An exposed β-strand edge poses a double chemical problem: its backbone amides and carbonyls need hydrogen-bond partners to replace water, while the side chains on either face need surfaces of matching shape and polarity. The site considered here, on the S4 RNA-binding domain of Streptococcus pneumoniae tyrosine–tRNA ligase, combined such a strand with a neighbouring acidic loop. All effects on binding described below, like the structures behind them, were inferred by computation and were not observed experimentally.

Target sequence: NNIVELLVSSGIVNSKRQAREDVQNGAIYVNGDRIQDLDYVLSDADKLENELTVIRRGKKKYFVLTY

Starting nanobody (VHH) sequence: EVQLVESGGGVVQPGGSLRLSCAASGFTNRRLFMYWYRQAAGIERELIASIDALGDTDYVDSVKGRFTISRDNSENTMYLQMNSLRAEDTGLYYCARIVLRRGGIVTIDDNTELYWGQGTLVTVSS

A model of the two together, with the target as the first chain:
């Protein structure tokens, strides 16, 4: 499941169209790293302490995924 | 069990300095959103400083340049260095940390559930 599908399924973004735009426009950060690859797939390398991933949308909207 | 314990409060003169500590225990990870709040008598508790999972910090305008939040992940301890203290800084200082549940998503906003410490008192008086 790529970053676009994740943003929609998690409820962070309301539609796939908006999610693609946000990623392409550089508004999406995973653990502080800007992700602009629409096909990016989260991996174990994106899990801080094997427990969580921090997603930022825009300048101030933070979300914590837990496993 | 999850516990946050603040220490380092005391009585100090205006212009003085104090360093507060927040020792965290019972958490399975050490790099989460943590916060300092303060509460003056008769006033609602206010957020004054935050540090996120990546170490990025933010402050309210009234403490910028005077207070510094930091964290030592190896000791699971957060700090607040308070310099150039003023009478209006008097109050009970709390540390707080976000509540996480496995297999979910937490939105970081005004409604985010927090664990709280019991507070440490800071009195700034001449």
């Amino acid at each position: 499941n790529n970053i676009v599908e994740l943003l929609v399924s998690s409820g962070i973004v309301n539609s796939k169209r908006q999610a693609r735009e946000d990623v392409q426009n550089g508004a999406i950060y995973v653990n502080g790293d800007r992700i602009q690859d629409l096909d990016y797939v989260l991996s174990d390398a994106d899990k801080l302490e094997n427990e969580l991933t921090v997603i930022r949308r825009g300048k101030k909207k933070y979300f914590v995924l837990t496993y | 069990e999850v516990q946050l314990v603040e220490s380092g409060g005391g009585v100090v003169q205006p212009g003085g300095s104090l360093r507060l500590s927040c020792a965290a225990s019972g958490f399975t990870n050490r790099r989460l959103f943590m916060y300092w709040y303060r509460q003056a008598a008769g006033i609602e508790r206010e957020l004054i400083a935050s540090i996120d999972a990546l170490g990025d910090t933010d402050y309210v305008d009234s403490v910028k340049g005077r207070f510094t939040i930091s964290r030592d992940n190896s000791e699971n301890t957060m700090y607040l260095q308070m310099n150039s203290l003023r009478a209006e800084d008097t109050g009970l200082y709390y540390c707080a940390r976000i509540v996480l549940r496995r297999g979910g998503i937490v939105t970081i906003d005004d409604n985010t559930e927090l664990y709280w410490g019991q507070g440490t008192l800071v009195t700034v008086s001449s």

Residues were numbered sequentially along each chain, without an antibody numbering scheme. Initially, the binder's CDR3 ran alongside the target strand, pairing with the backbone of Y62, V64 and T66. CDR1 reached that strand and the target's E49–L52 segment, and CDR2 met target N31. In each round, a script introduced mutations into the best binder so far, termed the parent sequence.

## Round 1

N29S, D52G and I108V were introduced together. Binder N29 had rested against target E49 and L52, D52 had grazed target Y62, and I108 had paired with the Y62 backbone while covering target Y62 and V64.

Predicted affinity was far lower, and the mutations were discarded. No reliable complex was obtained; all three side chains shrank, so lost packing was plausible but could not be located.

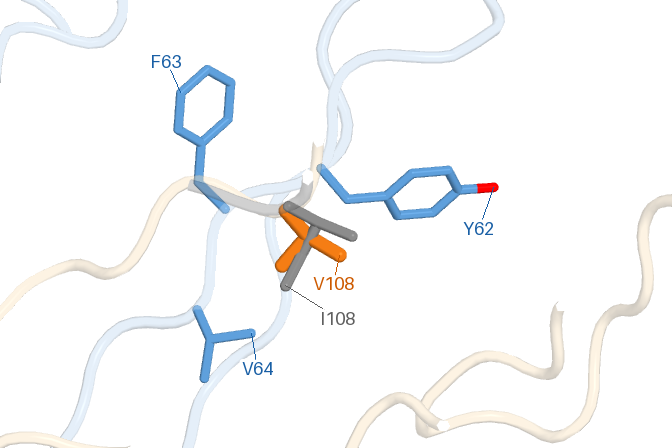
I108V beside target Y62, F63 and V64, with the old side chain in gray, the new one in orange and target residues in blue. Each close-up shows one of several predicted models, with close polar atoms joined by dashes; the discussion ignores those that don't recur across predictions.

## Round 2

R101L, G104Q and T107M altered CDR3, where R101 and G104 had hydrogen-bonded through their backbones to target T66 and T107 had contacted target F63.

The combination was computed to be strongly unfavorable and was dropped. Those contacts nevertheless survived, binder I105 shifted from target I12 to S10, and binder R31 and R102 gained interactions with target E49 and Y67, respectively. The contacts did not explain the loss.

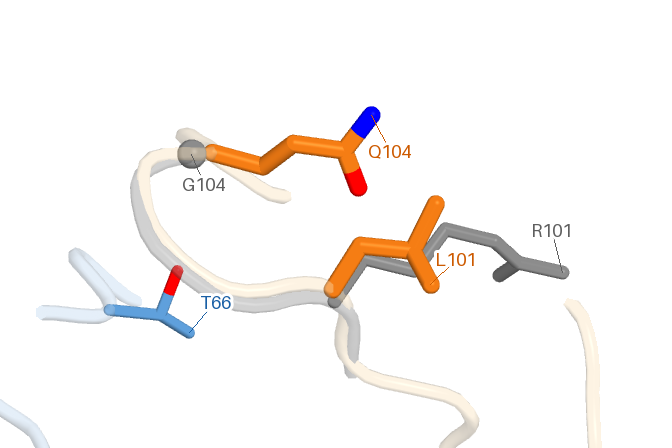
G104Q and R101L with target T66.

## Round 3

L32P replaced a CDR1 leucine lying against target L52, and R102E reversed a charge at the fringe of target T66 and Y67.

Predicted affinity was essentially unchanged, and the parent sequence was retained. P32 made no persistent contact, but E102 settled against target Y67 and binder R31 formed a salt bridge with target E49. Such gains may have offset the missing leucine.

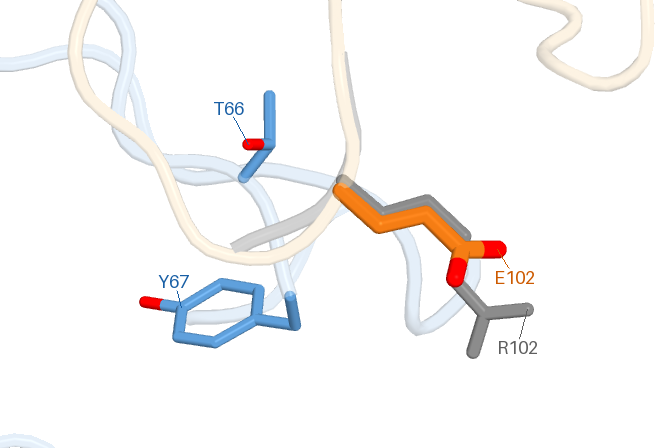
R102E near target T66 and Y67.

## Round 4

G103N and G104S added side chains to two CDR3 glycines that had bonded to target T66 through their backbones.

Predicted affinity was higher, and both mutations entered the parent sequence. The backbone bonds persisted, while N103 leaned on target Y67 and the S104 hydroxyl bonded to T66. Binder I105 exchanged target I12 and F63 for S10. The new polar side chains, or reduced loop flexibility, may have helped, although neither mutation was tested alone.

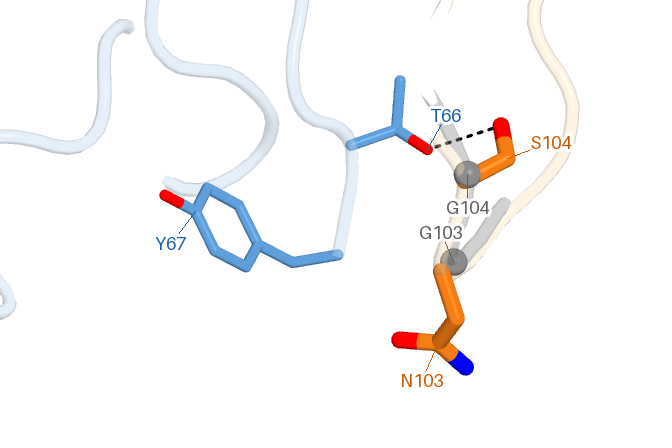
G104S and G103N with target T66 and Y67.

## Round 5

T28Y and F33L both fell in CDR1. T28 had hydrogen-bonded to target E51, and F33 had covered target V54, Y62 and V64.

The pair was computed to be unfavorable and was not kept. Y28 only brushed E51, L33 scarcely reached V64, and binder N29 and L100 lost packing against target L52 and V64, respectively. Leucine probably could not span the hydrophobic patch as the phenyl ring had, although the lost hydrogen bond may also have mattered.

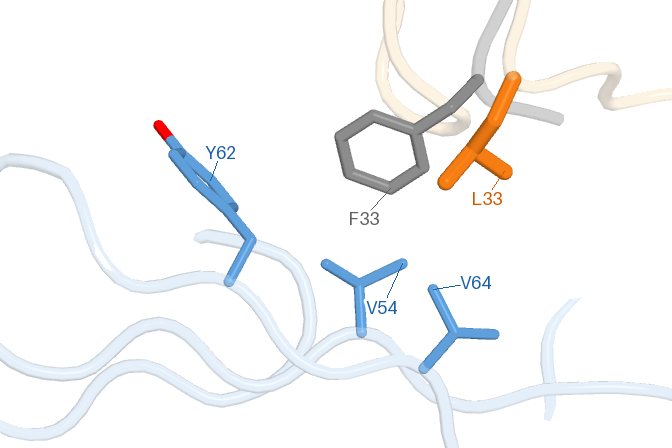
F33L facing target V54, Y62 and V64.

## Round 6

F33V, R101Y and I108L were combined. Binder F33 and I108 had shared the surface of target Y62 and V64, while the R101 backbone had bonded to target T66.

The variant had much lower predicted affinity and was rejected. It could not be placed on the target with confidence. Reshaping two residues over one hydrophobic patch may have spoiled the fit, but an effect of R101Y was not excluded.

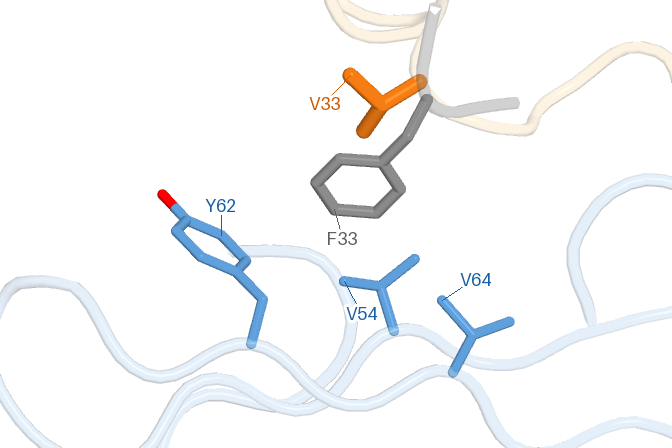
F33V with target V54, Y62 and V64, the variant being superimposed on the earlier design's pose.

## Round 7

The single mutation R31Y replaced a CDR1 arginine that had lain against target E49.

This change was computed to be favorable and was carried forward. Y31 preserved the packing and added a hydrogen bond to E49. Although a complementary charge was removed, a rigid ring bearing a hydroxyl may have suited this loop better than a flexible arginine, which is costly to desolvate.

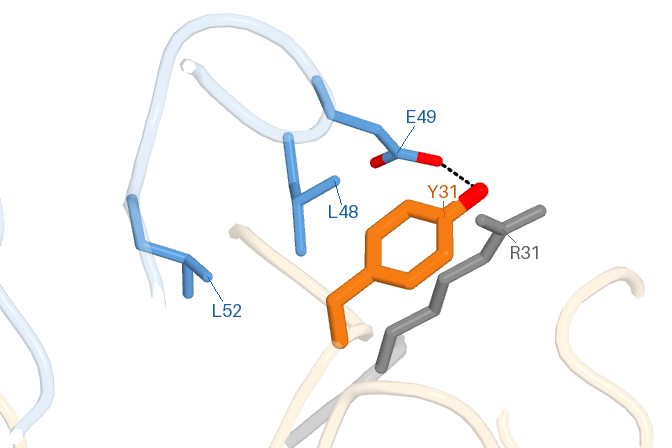
R31Y among target L48, E49 and L52.

## Round 8

Y31N and S104V replaced two hydroxyl-bearing residues: Y31 had packed against and bonded to target E49, and S104 had engaged target T66 through both backbone and side chain.

Predicted affinity was markedly lower, so the parent sequence stood. No dependable binding mode emerged. Asparagine offered less packing surface and valine lacked a hydroxyl, but the cause remained unresolved.

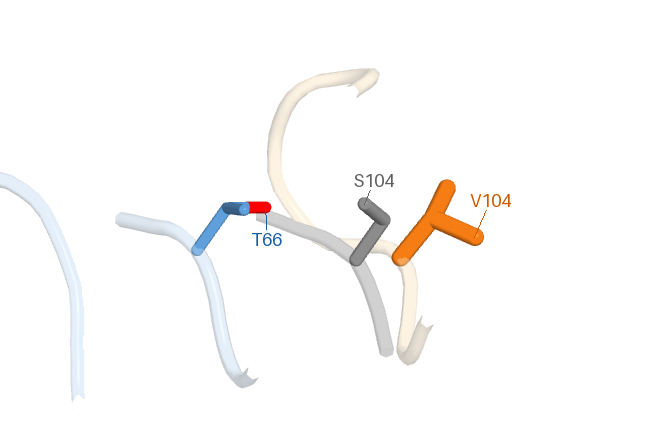
S104V beside target T66.

## Round 9

This round comprised T28I, Y31L and T107R. Binder T28 had by now only skimmed target E51, Y31 had bonded to target E49, and T107 had rested on target F63.

The set was computed to be roughly neutral and was not adopted. L31 disengaged, CDR3 lost target Y67, and R107, though still on F63, approached the like charge of target K61. New packing of binder I28 on target L52 and binder A53 on target V54 may have compensated.

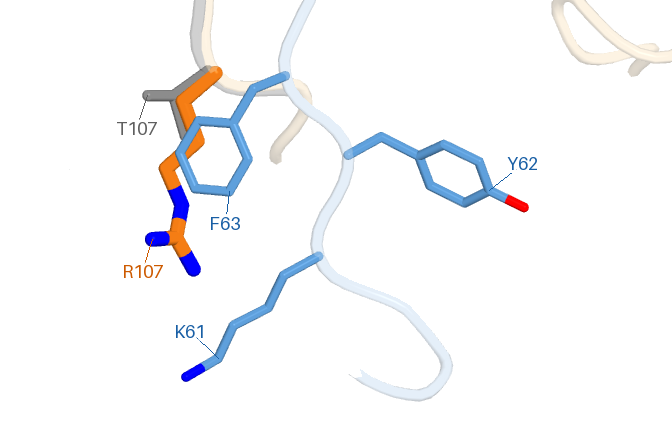
T107R with target K61, Y62 and F63.

## Round 10

D52H in CDR2 accompanied I105V and V106T in CDR3. D52 had hardly reached target Y62, I105 had contacted target S10 and L65, and V106 had paired with the backbone of target V64.

With higher predicted affinity, this variant became the parent sequence. H52 packed against Y62 and hydrogen-bonded to it, whereas V105 and T106 kept their predecessors' contacts. Placing an imidazole against the tyrosine was a plausible source of the gain, but its contribution was not isolated.

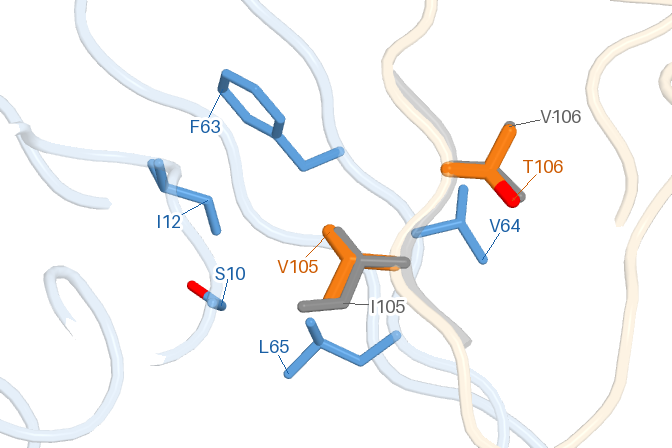
I105V and V106T with target S10, I12, F63, V64 and L65.

## Round 11

R102P placed proline at a CDR3 position that had made only glancing contact with target T66 and Y67.

No appreciable change in affinity was predicted, and the mutation was set aside. P102 remained peripheral, while binder N103 regained a backbone hydrogen bond to T66. The loop apparently accepted proline's restricted geometry and had little need of the charge.

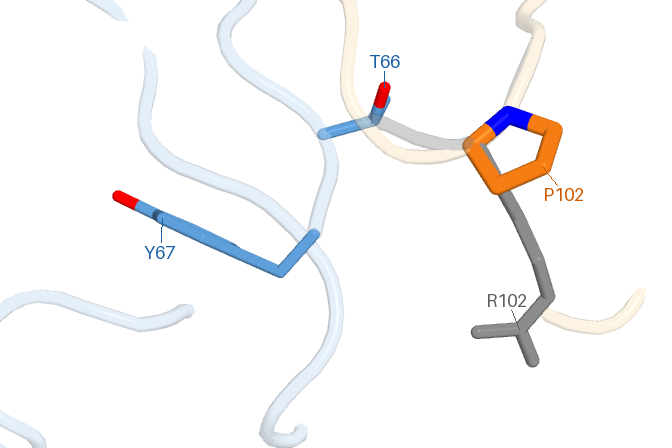
R102P near target T66 and Y67.

## Round 12

T28V exchanged a hydroxyl for a methyl group on a CDR1 residue at the margin of target E51.

The computed effect was negligible, leaving the parent sequence in place. V28 had no lasting contact, and binder N29 separated from target L52, suggesting that this end of CDR1 contributed little.

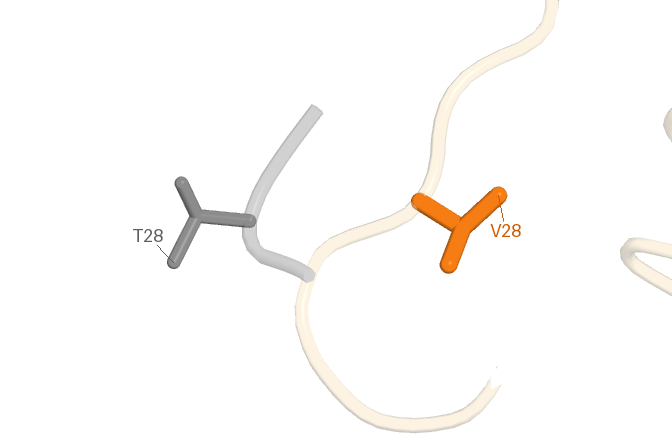
T28V, with the old binder superimposed on the new pose and no target residue near enough to be drawn.

## Round 13

Y31I, N103G and S104K were tested together. Y31 had lain against target L48 and E49, while N103 and S104 had hydrogen-bonded to target T66.

Predicted affinity stayed about level, and none was retained. I31 covered the same residues, and G103 and K104 maintained main-chain pairing. Other T66 contacts, including those of binder L100 and R101, disappeared as binder R102 gained target Y67. The preserved pairing may have been enough to hold the loop.

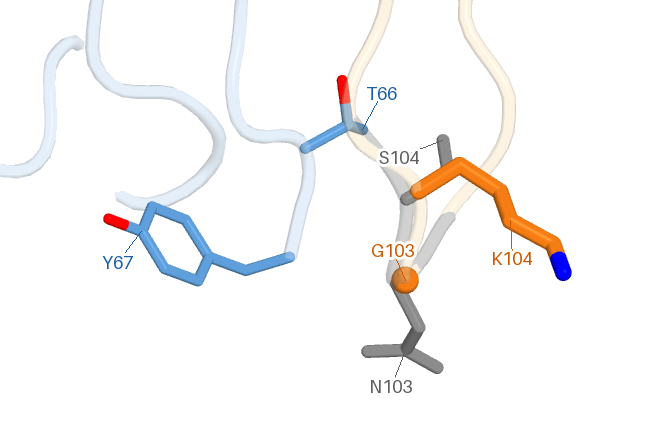
S104K and N103G with target T66 and Y67.

## Round 14

S104T added a methyl group to the serine whose backbone and hydroxyl had both bonded to target T66.

The mutation was computed to be neutral, and serine was kept. T104 retained the backbone bonds but not the side-chain bond, while binder D56 and N103 gained bonds to target Y62 and T66, respectively. The serine's hydroxyl bond therefore appeared replaceable.

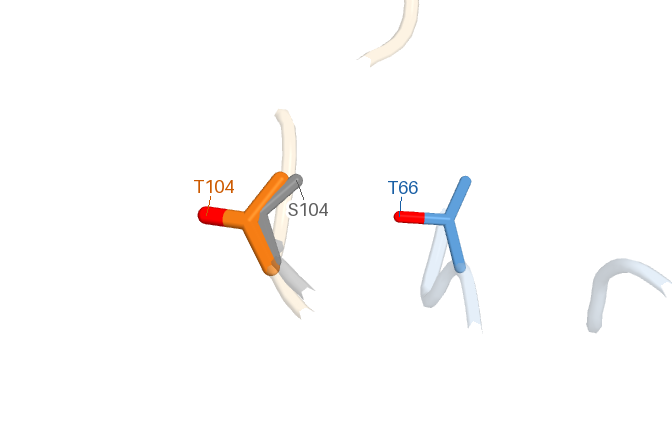
S104T beside target T66.

## Round 15

N29V, R102P and T107P replaced residues that had, respectively, contacted target L52, skirted target T66 and Y67, and rested on target F63.

Together they were computed to be favorable, and all joined the parent sequence. V29 made no stable contact, P102 stayed peripheral and P107 remained on F63. Binder V105 extended its packing to target I12 and F63, and N103 added a backbone bond to T66. The prolines may have preorganized CDR3, although R102P alone had been neutral and N29V could have contributed.

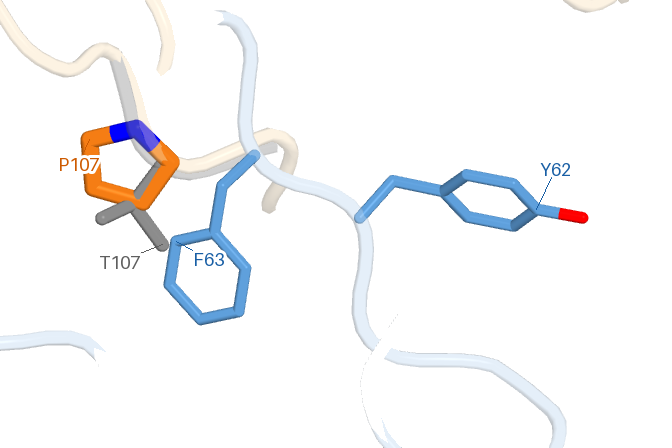
T107P with target Y62 and F63.

## Round 16

D56G removed a CDR2 carboxylate that had only just reached target Y62.

Predicted affinity was much the same, and aspartate stayed. G56 had no regular partner on the target and the other contacts were unaltered, consistent with a position outside the core interface.

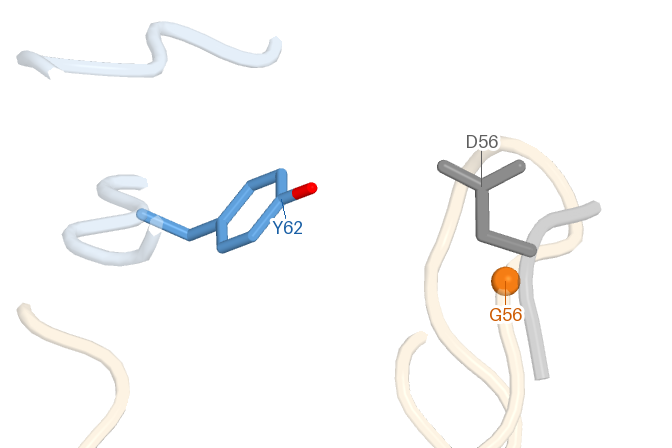
D56G near target Y62.

## Round 17

L100N and I108F changed two aliphatic CDR3 residues. L100 had covered target V64 and T66, and I108 had covered target Y62 and V64.

Far lower affinity was predicted, and both were discarded. N100 hydrogen-bonded to T66 and F108 kept its Y62 interactions, but neither packed against V64. Binder R101, N103 and S104 also lost backbone bonds to T66. Uncovering the valine and loosening the loop probably outweighed the new polar contact.

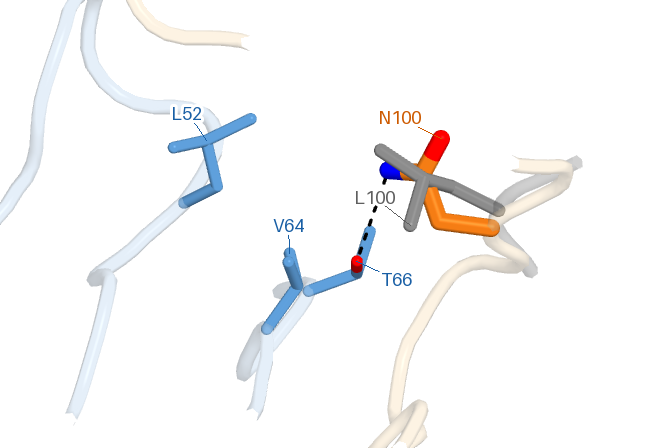
L100N with target L52, V64 and T66.

## Round 18

Two reversions, H52D and P102R, were combined with S104K. H52 had packed against target Y62, P102 had bordered target T66 and Y67, and S104 had bonded to T66.

The result was computed to be unfavorable, and the parent sequence was unchanged. D52 hydrogen-bonded to Y62 without packing against it, R102 met Y67, and K104 kept only backbone bonds. Since the exchanges at 102 and 104 had appeared in neutral variants, loss of the histidine ring was the likeliest, though unproven, cause.

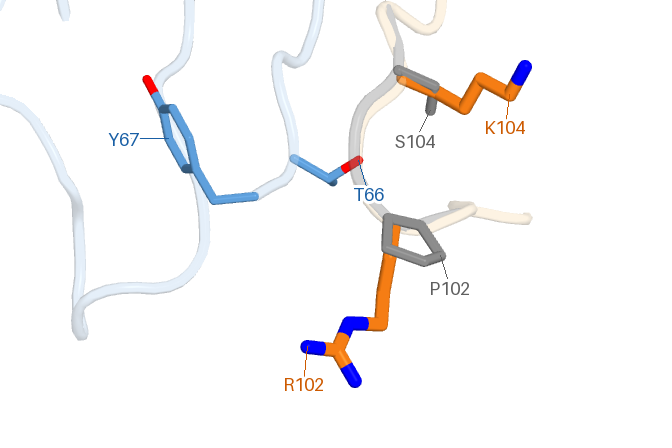
S104K and P102R with target T66 and Y67.

## Round 19

D56E lengthened the acidic CDR2 side chain at the edge of target Y62.

Predicted affinity scarcely moved, and the mutation was not taken up. E56 reached far enough to hydrogen-bond to Y62, but a peripheral bond of this kind may do little more than replace one to water.

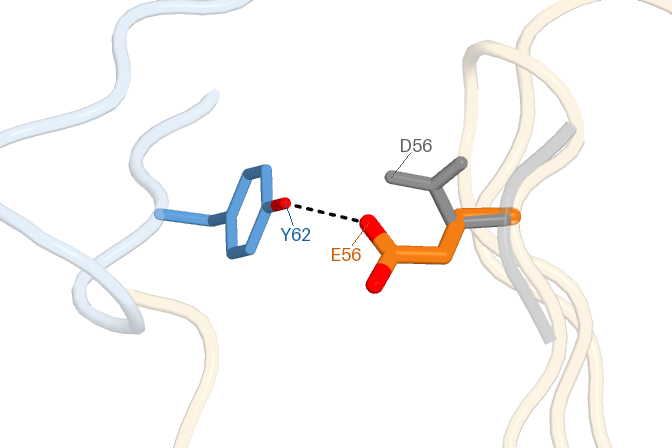
D56E near target Y62.

## Final design and site preferences

The best design arose in round 15 and had far higher predicted affinity than the starting nanobody, with a confidently modelled interface. It carried N29V, R31Y, D52H, R102P, G103N, G104S, I105V, V106T and T107P.

Final sequence: EVQLVESGGGVVQPGGSLRLSCAASGFTVRYLFMYWYRQAAGIERELIASIHALGDTDYVDSVKGRFTISRDNSENTMYLQMNSLRAEDTGLYYCARIVLRPNSVTPIDDNTELYWGQGTLVTVSS

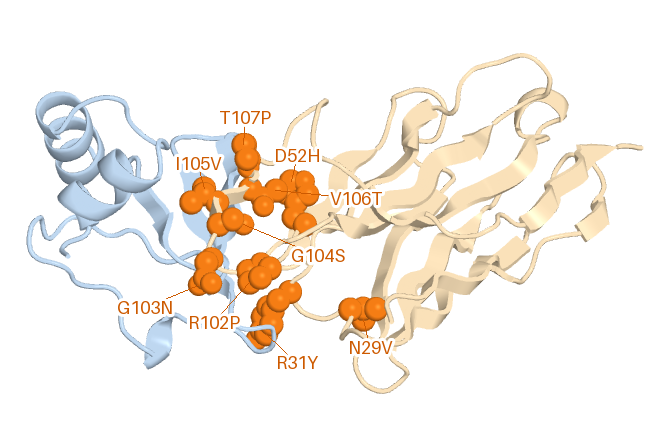
The whole final complex, with the target in pale blue, the binder in pale orange and side chains differing from the start as orange spheres.

The predictions favored a CDR3 paired with the target strand, using the backbones of binder 103 and 104 at target T66, 106 at target V64 and 108 at target Y62. On one face, they favored hydrophobic cover of target V54, Y62 and V64 by the binder's aromatic F33 and aliphatic L100 and I108. On the other, compact V105 and P107 of the binder fitted against target F63, with V105 also reaching target S10, I12 and L65.

Around this core, the preferred binder had tyrosine at 31 against target L48 and E49, the only gain isolated by a single mutation, together with histidine at 52 against target Y62 and small polar residues at 103 and 104. Binder positions 28, 56 and 102 tolerated substitution, and an added peripheral hydrogen bond did not by itself raise predicted affinity. The predictions argued most against resizing or reshaping F33 and I108 or making L100 polar: every variant that altered one of them was computed to be unfavorable, although each carried other mutations as well.